The starting design was a 93-residue minibinder modelled against the uncharacterized protein MT1599.1 of Mycobacterium tuberculosis. It sat with its third helix against a largely helical surface of the target, while its first helix, first strand and C-terminal loop made further contacts.

Target sequence: MGRHGSRWSRPPCFRVLRLWTYAHRCDLGHTDPLSRRTEMTTTERPTTMCEAFQRTAVMDPDAVALRTPGGNQTMTWRDYAAQVRRVAAGLAGLGVRRGDTVSLMMANRIEFYPLDVGAQHVGATSFSVYNTLPAEQLTYVFDNAGTKVVICEQQYVDRVRASGVPIEHIVCVDGAPPARSR

Starting design: SFLNNFFAKKGMRPLAASKDGNVIAEDSDGRIHLYKFDGKKLTEEKTLTPEDAYELVKKNPDFIIDKFGKGYFHHRRRYYDKDPKNLLDVDFS

Here is the predicted structure of the unmutated complex.
């Protein structure tokens, strides 16, 4: 119970990452603004990671894109793109817009990559936060970065709250990779 | 870890670092910067094109590639490698 707990909101352990298929699909890697440039056909080489990502996903949809050591988890480019779309839509639904920052406080695991790439697809800047930082150092990092959203494993949620920074949303990534719920 | 915190404060992400002090980082605009650590601080030396960054990391076995770097180079490898069939799948352990 905090003196201002309700004002601070929290319920971070939400599955806020969900399929939002109609919200932002056209904004993700869509080349509509680029279609007016007369040199679109001659500039097939991507200049951004999002552009390169989208082209590879179209060209090699069934090839393995991500694989954990030992092969316990794999993700095709088709599945990777679907997860990226879900993440981007989820972040946009939380109010993340171009120029915002998203902090990733989690281990190097297969879920990291759709989260990072999804943030980039909404035009946000994503960066990693060292997961052993005490709350007071998290305060400095989040303040300096202007962090709007923190995506973290359940075990870090309390420490993120303890930083005292008015983070708009804390998104918990516990458990299995995002799956289609519908 | 020290590199992640240093670059996070700048709104940047490390992609790779070598033990002899070369660090490659990406800024919020997608530009790639080469830093040099001299034992006390990191100093920017120059910017790199994505192709030059990829080739630098590929040629120097002393680079440790950060998880951001693994994604960055993996997503772009087909456009920089003359023989993309030889580019390995990435283990993300």
């Amino acid at each position: 119970m905090g003196r201002h707990g309700s004002r601070w909101s929290r319920p971070p352990c939400f599955r806020v990452l969900r399929l939002w298929t109609y919200a932002h699909r056209c904004d993700l890697g869509h080349t509509d603004p680029l279609s007016r440039r007369t040199e679109m056909t001659t500039t097939e080489r991507p200049t951004t990671m999002c552009e390169a990502f989208q082209r590879t996903a179209v060209m090699d949809p069934d090839a393995v894109a991500l694989r954990t050591p030992g092969g316990n988890q794999t993700m095709t480019w088709r599945d990777y793109a679907a997860q990226v779309r879900r993440v981007a839509a989820g972040l946009a639904g939380l109010g993340v817009r171009r120029g915002d920052t998203v902090s990733l406080m989690m281990a190097n695991r297969i879920e990291f990559y759709p989260l990072d790439v999804g943030a980039q697809h909404v035009g946000a800047t994503s960066f990693s936060v060292y997961n052993t930082l005490p709350a007071e150092q998290l305060t400095y990092v989040f303040d300096n970065a202007g962090t709007k959203v923190v995506i973290c494993e359940q075990q870090y949620v309390d420490r993120v709250r303890a930083s005292g920074v008015p983070i708009e949303h804390i998104v918990c990534v516990d458990g299995a990779p995002p799956a289609r719920s519908r | 870890s020290f590199l992640n915190n240093f670059f996070a404060k700048k709104g940047m992400r490390p992609l790779a670092a070598s033990k002899d002090g070369n660090v490659i980082a990406e800024d919020s605009d997608g530009r790639i910067h080469l830093y040099k650590f001299d034992g006390k601080k990191l100093t920017e030396e120059k910017t790199l094109t994505p192709e030059d960054a990829y080739e630098l990391v590929k040629k120097n076995p002393d680079f440790i590639i950060d998880k951001f770097g693994k994604g960055y180079f993996h997503h772009r490898r087909r456009y920089y490698d003359k023989d993309p069939k030889n580019l390995l799948d990435v283990d993300f352990s």

All structures and binding effects described here, however plausible, were computed and not measured.

Provided the binder carried isoleucine in place of His75, its predicted hold on the target tightened greatly. In the third helix, histidine had lain against target Met49, Phe53, Trp77 and Tyr80, hydrogen-bonding to the tyrosine. Isoleucine gave up that bond and met target Met49, Ala52 and Phe53, suggesting that this hydrophobic patch preferred an aliphatic side chain to a polar ring. The substitution was carried forward.

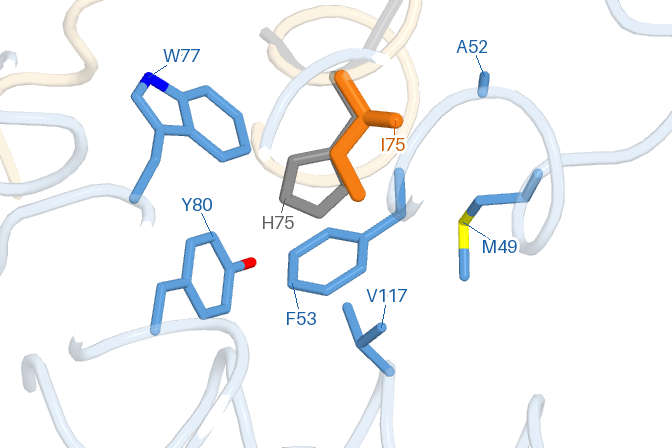
Isoleucine (orange) in place of His75 (gray), with target residues including Met49, Ala52, Phe53 and Tyr80 in blue. Throughout, dashed lines are the polar contacts of just the one model drawn; the text goes by what most predictions agree on, which may be fewer bonds.

In silico, the design with valine in place of Ala8 and tyrosine in place of Lys67 matched the best design so far in affinity. In the first helix, valine rested on target Phe127, Asn144 and Ala145, where alanine had only grazed the first two. In the third helix, tyrosine kept lysine's contacts with target Asn108, Phe112 and Ser128 and added Ala107 and the Met106 backbone. The added contact brought no evident benefit, and neither substitution was kept.

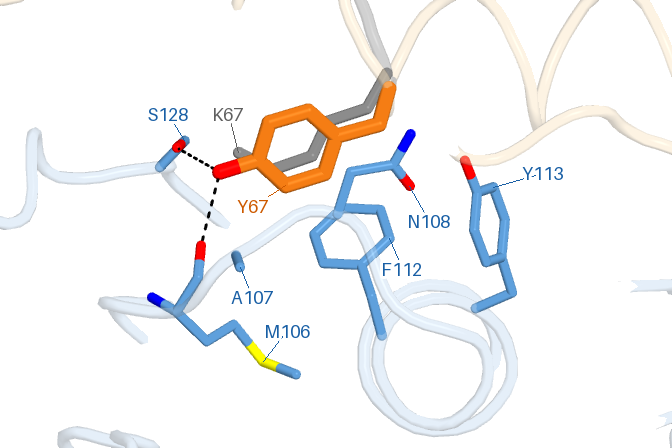
Tyrosine in place of Lys67, beside target Met106, Asn108, Phe112 and Ser128.

Once threonine stood in place of Arg78, the binder was predicted to grip about as tightly as the best design so far. Arginine, in the third helix, had touched target Thr56 and formed a salt bridge with Asp60; threonine merely brushed Thr56. The bridge appeared dispensable, perhaps because binder Asn86 gained a hydrogen bond to the same aspartate. Arginine was retained.

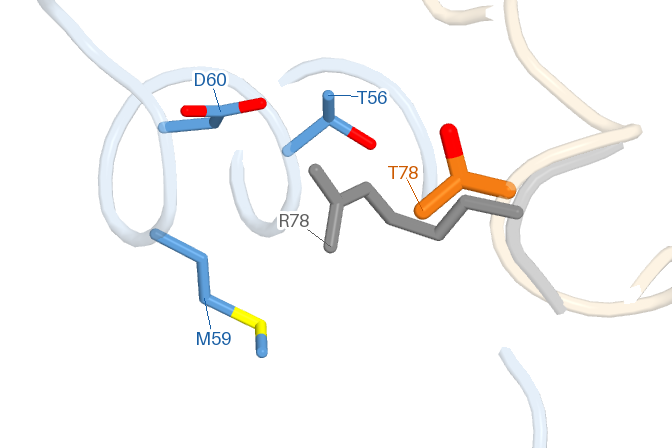
Threonine in place of Arg78, near target Thr56, Met59 and Asp60.

With phenylalanine in place of Asn86, the modelled hold stayed about the same. This C-terminal loop position went from leaning on target Trp77 to contacting Thr56 and Asp60, with a hydrogen bond from its backbone to the tryptophan. The exchange seemed an even one and was not adopted.

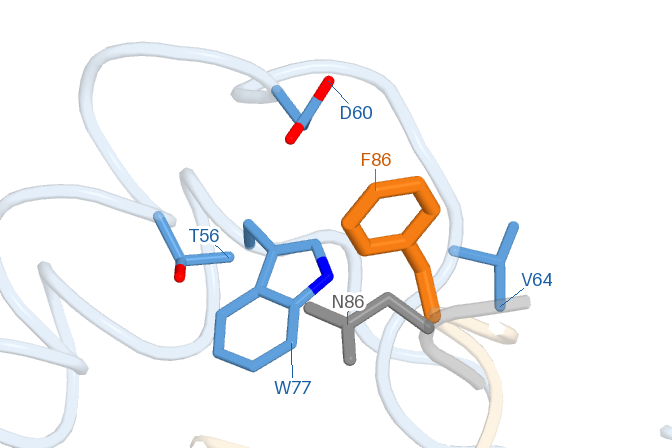
Phenylalanine in place of Asn86, with target Thr56, Asp60 and Trp77.

For the design with leucine in place of Arg76 and threonine in place of Leu87, computed affinity improved over the best design so far. Position 76, in the third helix, scarcely reached the target with either side chain. In the loop, threonine stayed against target Val64, Leu66 and Arg67 and added a hydrogen bond to the Val64 backbone. That bond or the removal of a charge may have helped, but neither substitution was tested alone. Both were carried forward.

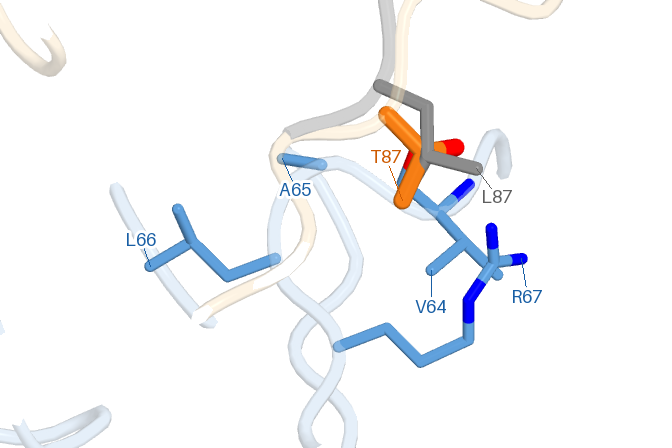
Threonine in place of Leu87, alongside target Val64, Ala65, Leu66 and Arg67.

Once valine was put in place of Glu26, the expected grip was much like that of the best design so far. Glutamate, in the second strand, had only skimmed target Met49 and Gln120, and valine made no lasting contact. Little was apparently at stake, and glutamate remained.

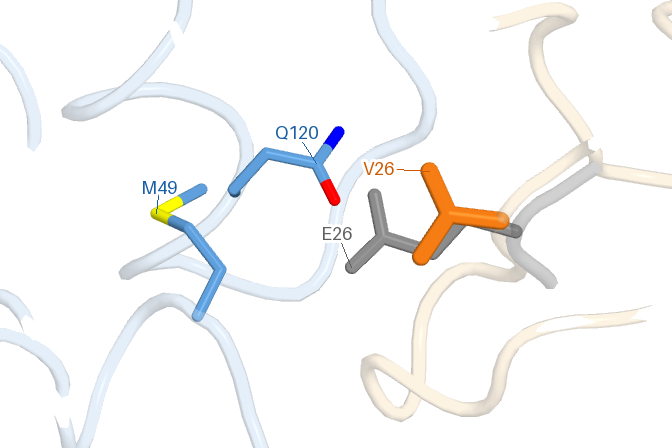
Valine in place of Glu26, with target Met49 and Gln120.

When the binder carried leucine in place of Glu51 and phenylalanine in place of Lys67, its predicted hold loosened. In the second helix, leucine traded a salt bridge with target Arg45 for packing against Arg45 and Pro46, although binder Asp52 took up a bridge to that arginine. Phenylalanine still met target Asn108 and Phe112 but lacked lysine's hydrogen bond to the Met106 backbone. Either substitution could have contributed, and both were dropped.

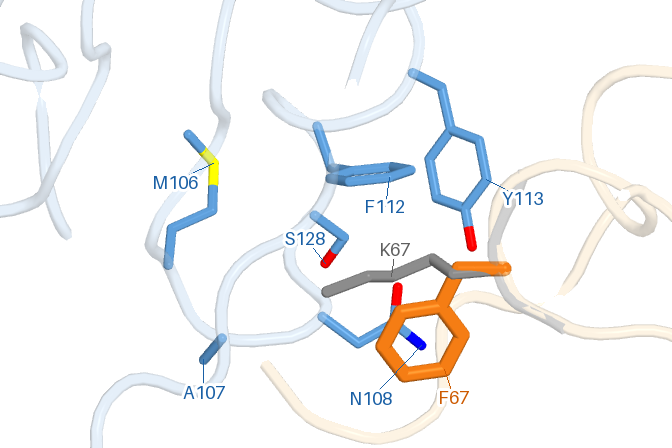
Phenylalanine in place of Lys67, near target Met106, Asn108 and Phe112.

In silico, with leucine in place of Ile32, affinity declined relative to the best design so far. Neither side chain at this third-strand position touched the target consistently, so direct contacts did not explain the result. Isoleucine generally suits strands better, and an indirect shift would fit the loss of backbone hydrogen bonds from binder Asn5 and Gly11 to target Asn144 and Thr125. Isoleucine stayed.

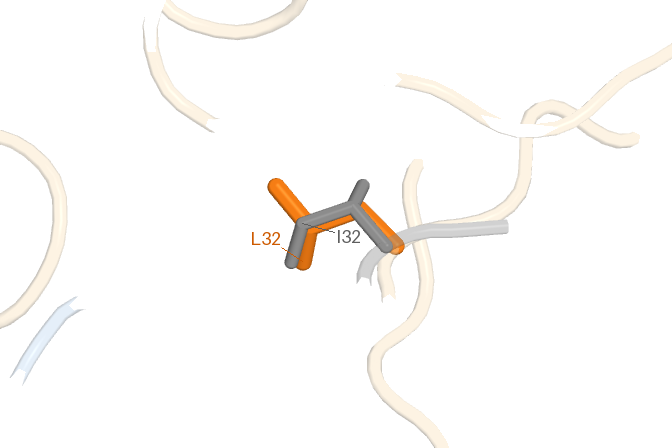
Leucine in place of Ile32, with no target residue near enough to be drawn.

Once leucine stood in place of Lys67, the binder was computed to grip about as firmly as the best design so far. Like phenylalanine, it contacted target Asn108 and Phe112 without bonding to Met106. That bond therefore seemed unnecessary, and the earlier paired decline more probably arose from replacing binder Glu51 or from the phenyl ring itself. Lysine was retained.

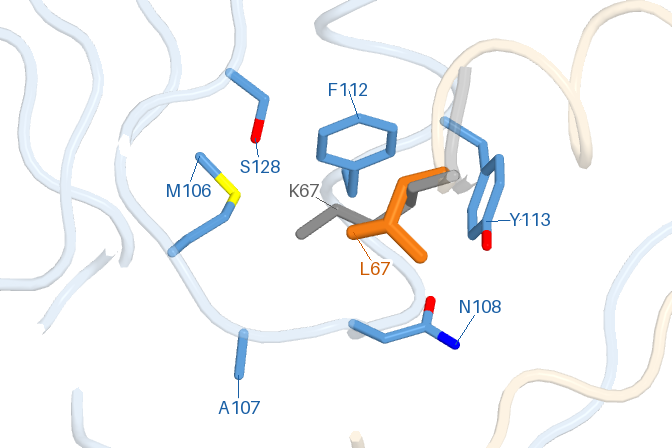
Leucine in place of Lys67, beside target Met106, Asn108 and Phe112.

With aspartate in place of Val90, the modelled hold weakened. This loop position kept its backbone pairing with target Arg67, but its side chain left target Asn108, Arg109, Ile110 and Tyr113 for Thr68 and Pro69. A carboxylate is costly to bury and was probably ill suited to the partly hydrophobic site that valine had filled. The substitution was discarded.

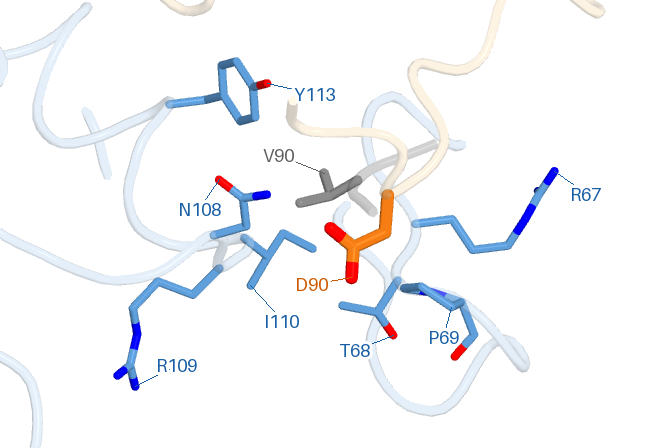
Aspartate in place of Val90, among target Arg67, Thr68, Pro69, Ile110 and Tyr113.

For the design with asparagine in place of Tyr79 and tryptophan in place of Asp89, computed affinity fell far below that of the best design so far. In the third helix, asparagine hydrogen-bonded to target Arg55, Thr56 and the Ala52 backbone but lost tyrosine's packing against Pro46 and Met59. In the loop, tryptophan lay on target Arg67, Thr68 and Pro69, forfeiting the salt bridge to Arg67. The lost aromatic packing, the lost charge pair or both may have been responsible. Neither substitution was kept.

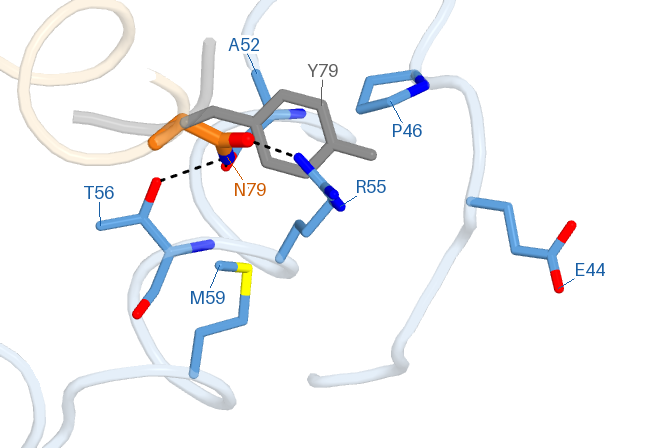
Asparagine in place of Tyr79, with target Pro46, Ala52, Arg55, Thr56 and Met59.

Once glutamate was put in place of Asn5, the predicted grip was on par with the best design so far. This first-helix position gained contact with target Tyr140 and kept its hydrogen bond to Asn144. That bond came from the binder's backbone, which may explain the tolerance. Asparagine remained.

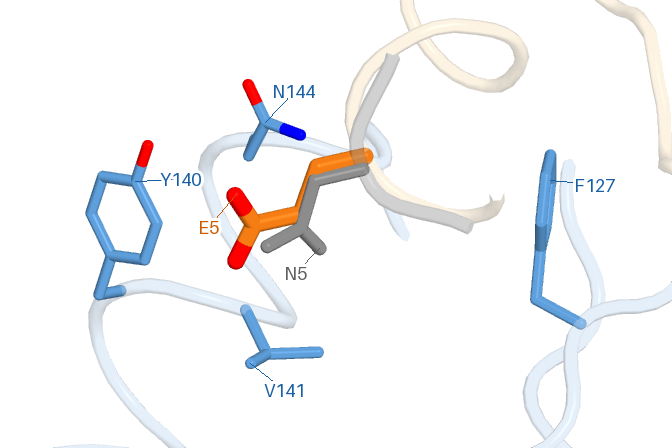
Glutamate in place of Asn5, near target Tyr140 and Asn144.

Provided valine was present in place of Phe68, the binder's modelled hold tightened. From the third helix, phenylalanine had reached target Leu104, Phe112, Asp116, Ser126, Phe127 and Ser128, whereas valine touched only Phe112. Meanwhile, binder Arg13 gained a hydrogen bond to the target Ser126 backbone, and binder Lys67 one to target Ser128. The large ring may have crowded this partly polar site. The substitution was carried forward.

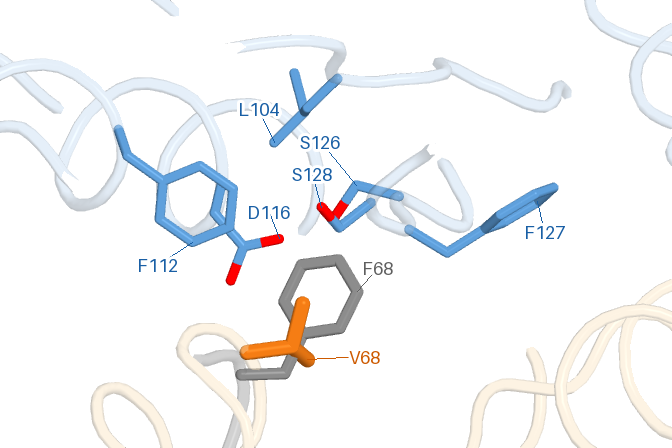
Valine in place of Phe68, with target Phe112, Asp116, Ser126 and Ser128.

In silico, leucine in place of Asp91 left affinity about level with the best design so far. With either residue, the loop's backbone hydrogen-bonded to target Asn108, so the side chain apparently mattered little. Aspartate was retained.

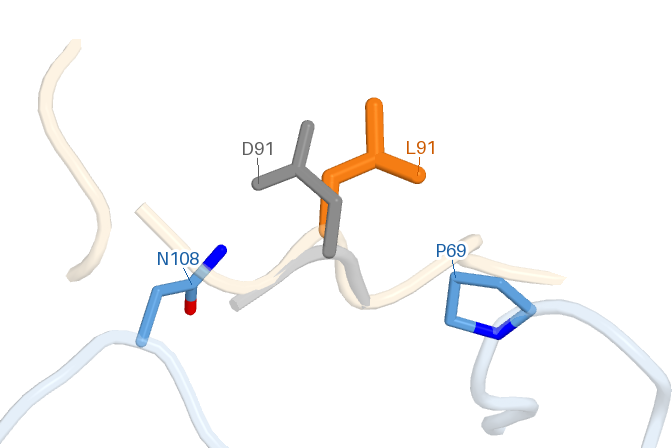
Leucine in place of Asp91, near target Pro69 and Asn108.

Once the binder had lysine in place of Ala8 and phenylalanine in place of Thr87, it was predicted to grip more loosely than the best design so far. Lysine met target Phe127 and Ala145 as alanine had, but brought a charge to these nonpolar residues. Phenylalanine lay against target Val64, Ala65 and Arg67 and lost threonine's hydrogen bond to the Val64 backbone. These plausible costs could not be separated, and both substitutions were dropped.

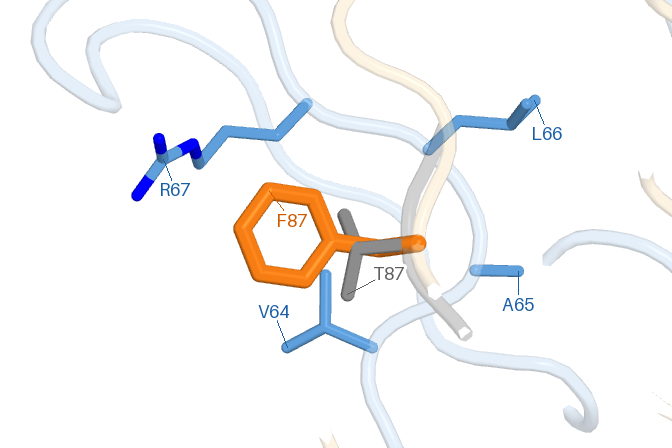
Phenylalanine in place of Thr87, alongside target Val64, Ala65, Leu66 and Arg67.

The best design overall carried isoleucine in place of His75, leucine in place of Arg76, threonine in place of Leu87 and valine in place of Phe68. Its predicted binding was far better than that of the starting design, and its interface was modelled with confidence.

Final design: SFLNNFFAKKGMRPLAASKDGNVIAEDSDGRIHLYKFDGKKLTEEKTLTPEDAYELVKKNPDFIIDKVGKGYFHILRRYYDKDPKNTLDVDFS

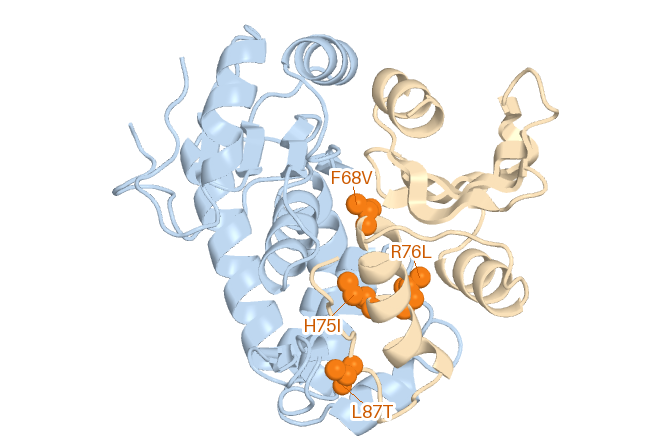
The whole final complex, with the target pale blue, the binder pale orange and side chains that differ from the start as orange spheres.

The predictions favored a binder anchored through its third helix and C-terminal loop. In the helix, they preferred an aliphatic side chain at position 75, facing target Met49, Ala52 and Phe53, and a compact hydrophobic one at position 68, facing target Phe112. In the loop, binder Leu88 and Val90 paired with the backbone of the target strand bearing Ala65 and Arg67, and position 90 fared better with a nonpolar side chain beside target Ile110 and Tyr113. Binder Leu76 and the hydrogen-bonding Thr87 were supported only as a pair. The case for the aromatic Tyr79 and the acidic Glu51 and Asp89, the binder's partners for target Arg45 and Arg67, likewise rested on paired substitutions. Binder Arg13 formed a salt bridge with target Asp116 but was never varied.

Binder positions 5, 26, 67, 78, 86 and 91 each tolerated a single substitution without predicted gain. The predictions argued against histidine at 75, a bulky ring at 68, a negative charge at 90 and leucine at 32, and more tentatively against removing the binder's tyrosine at 79 or its acids at 51 and 89.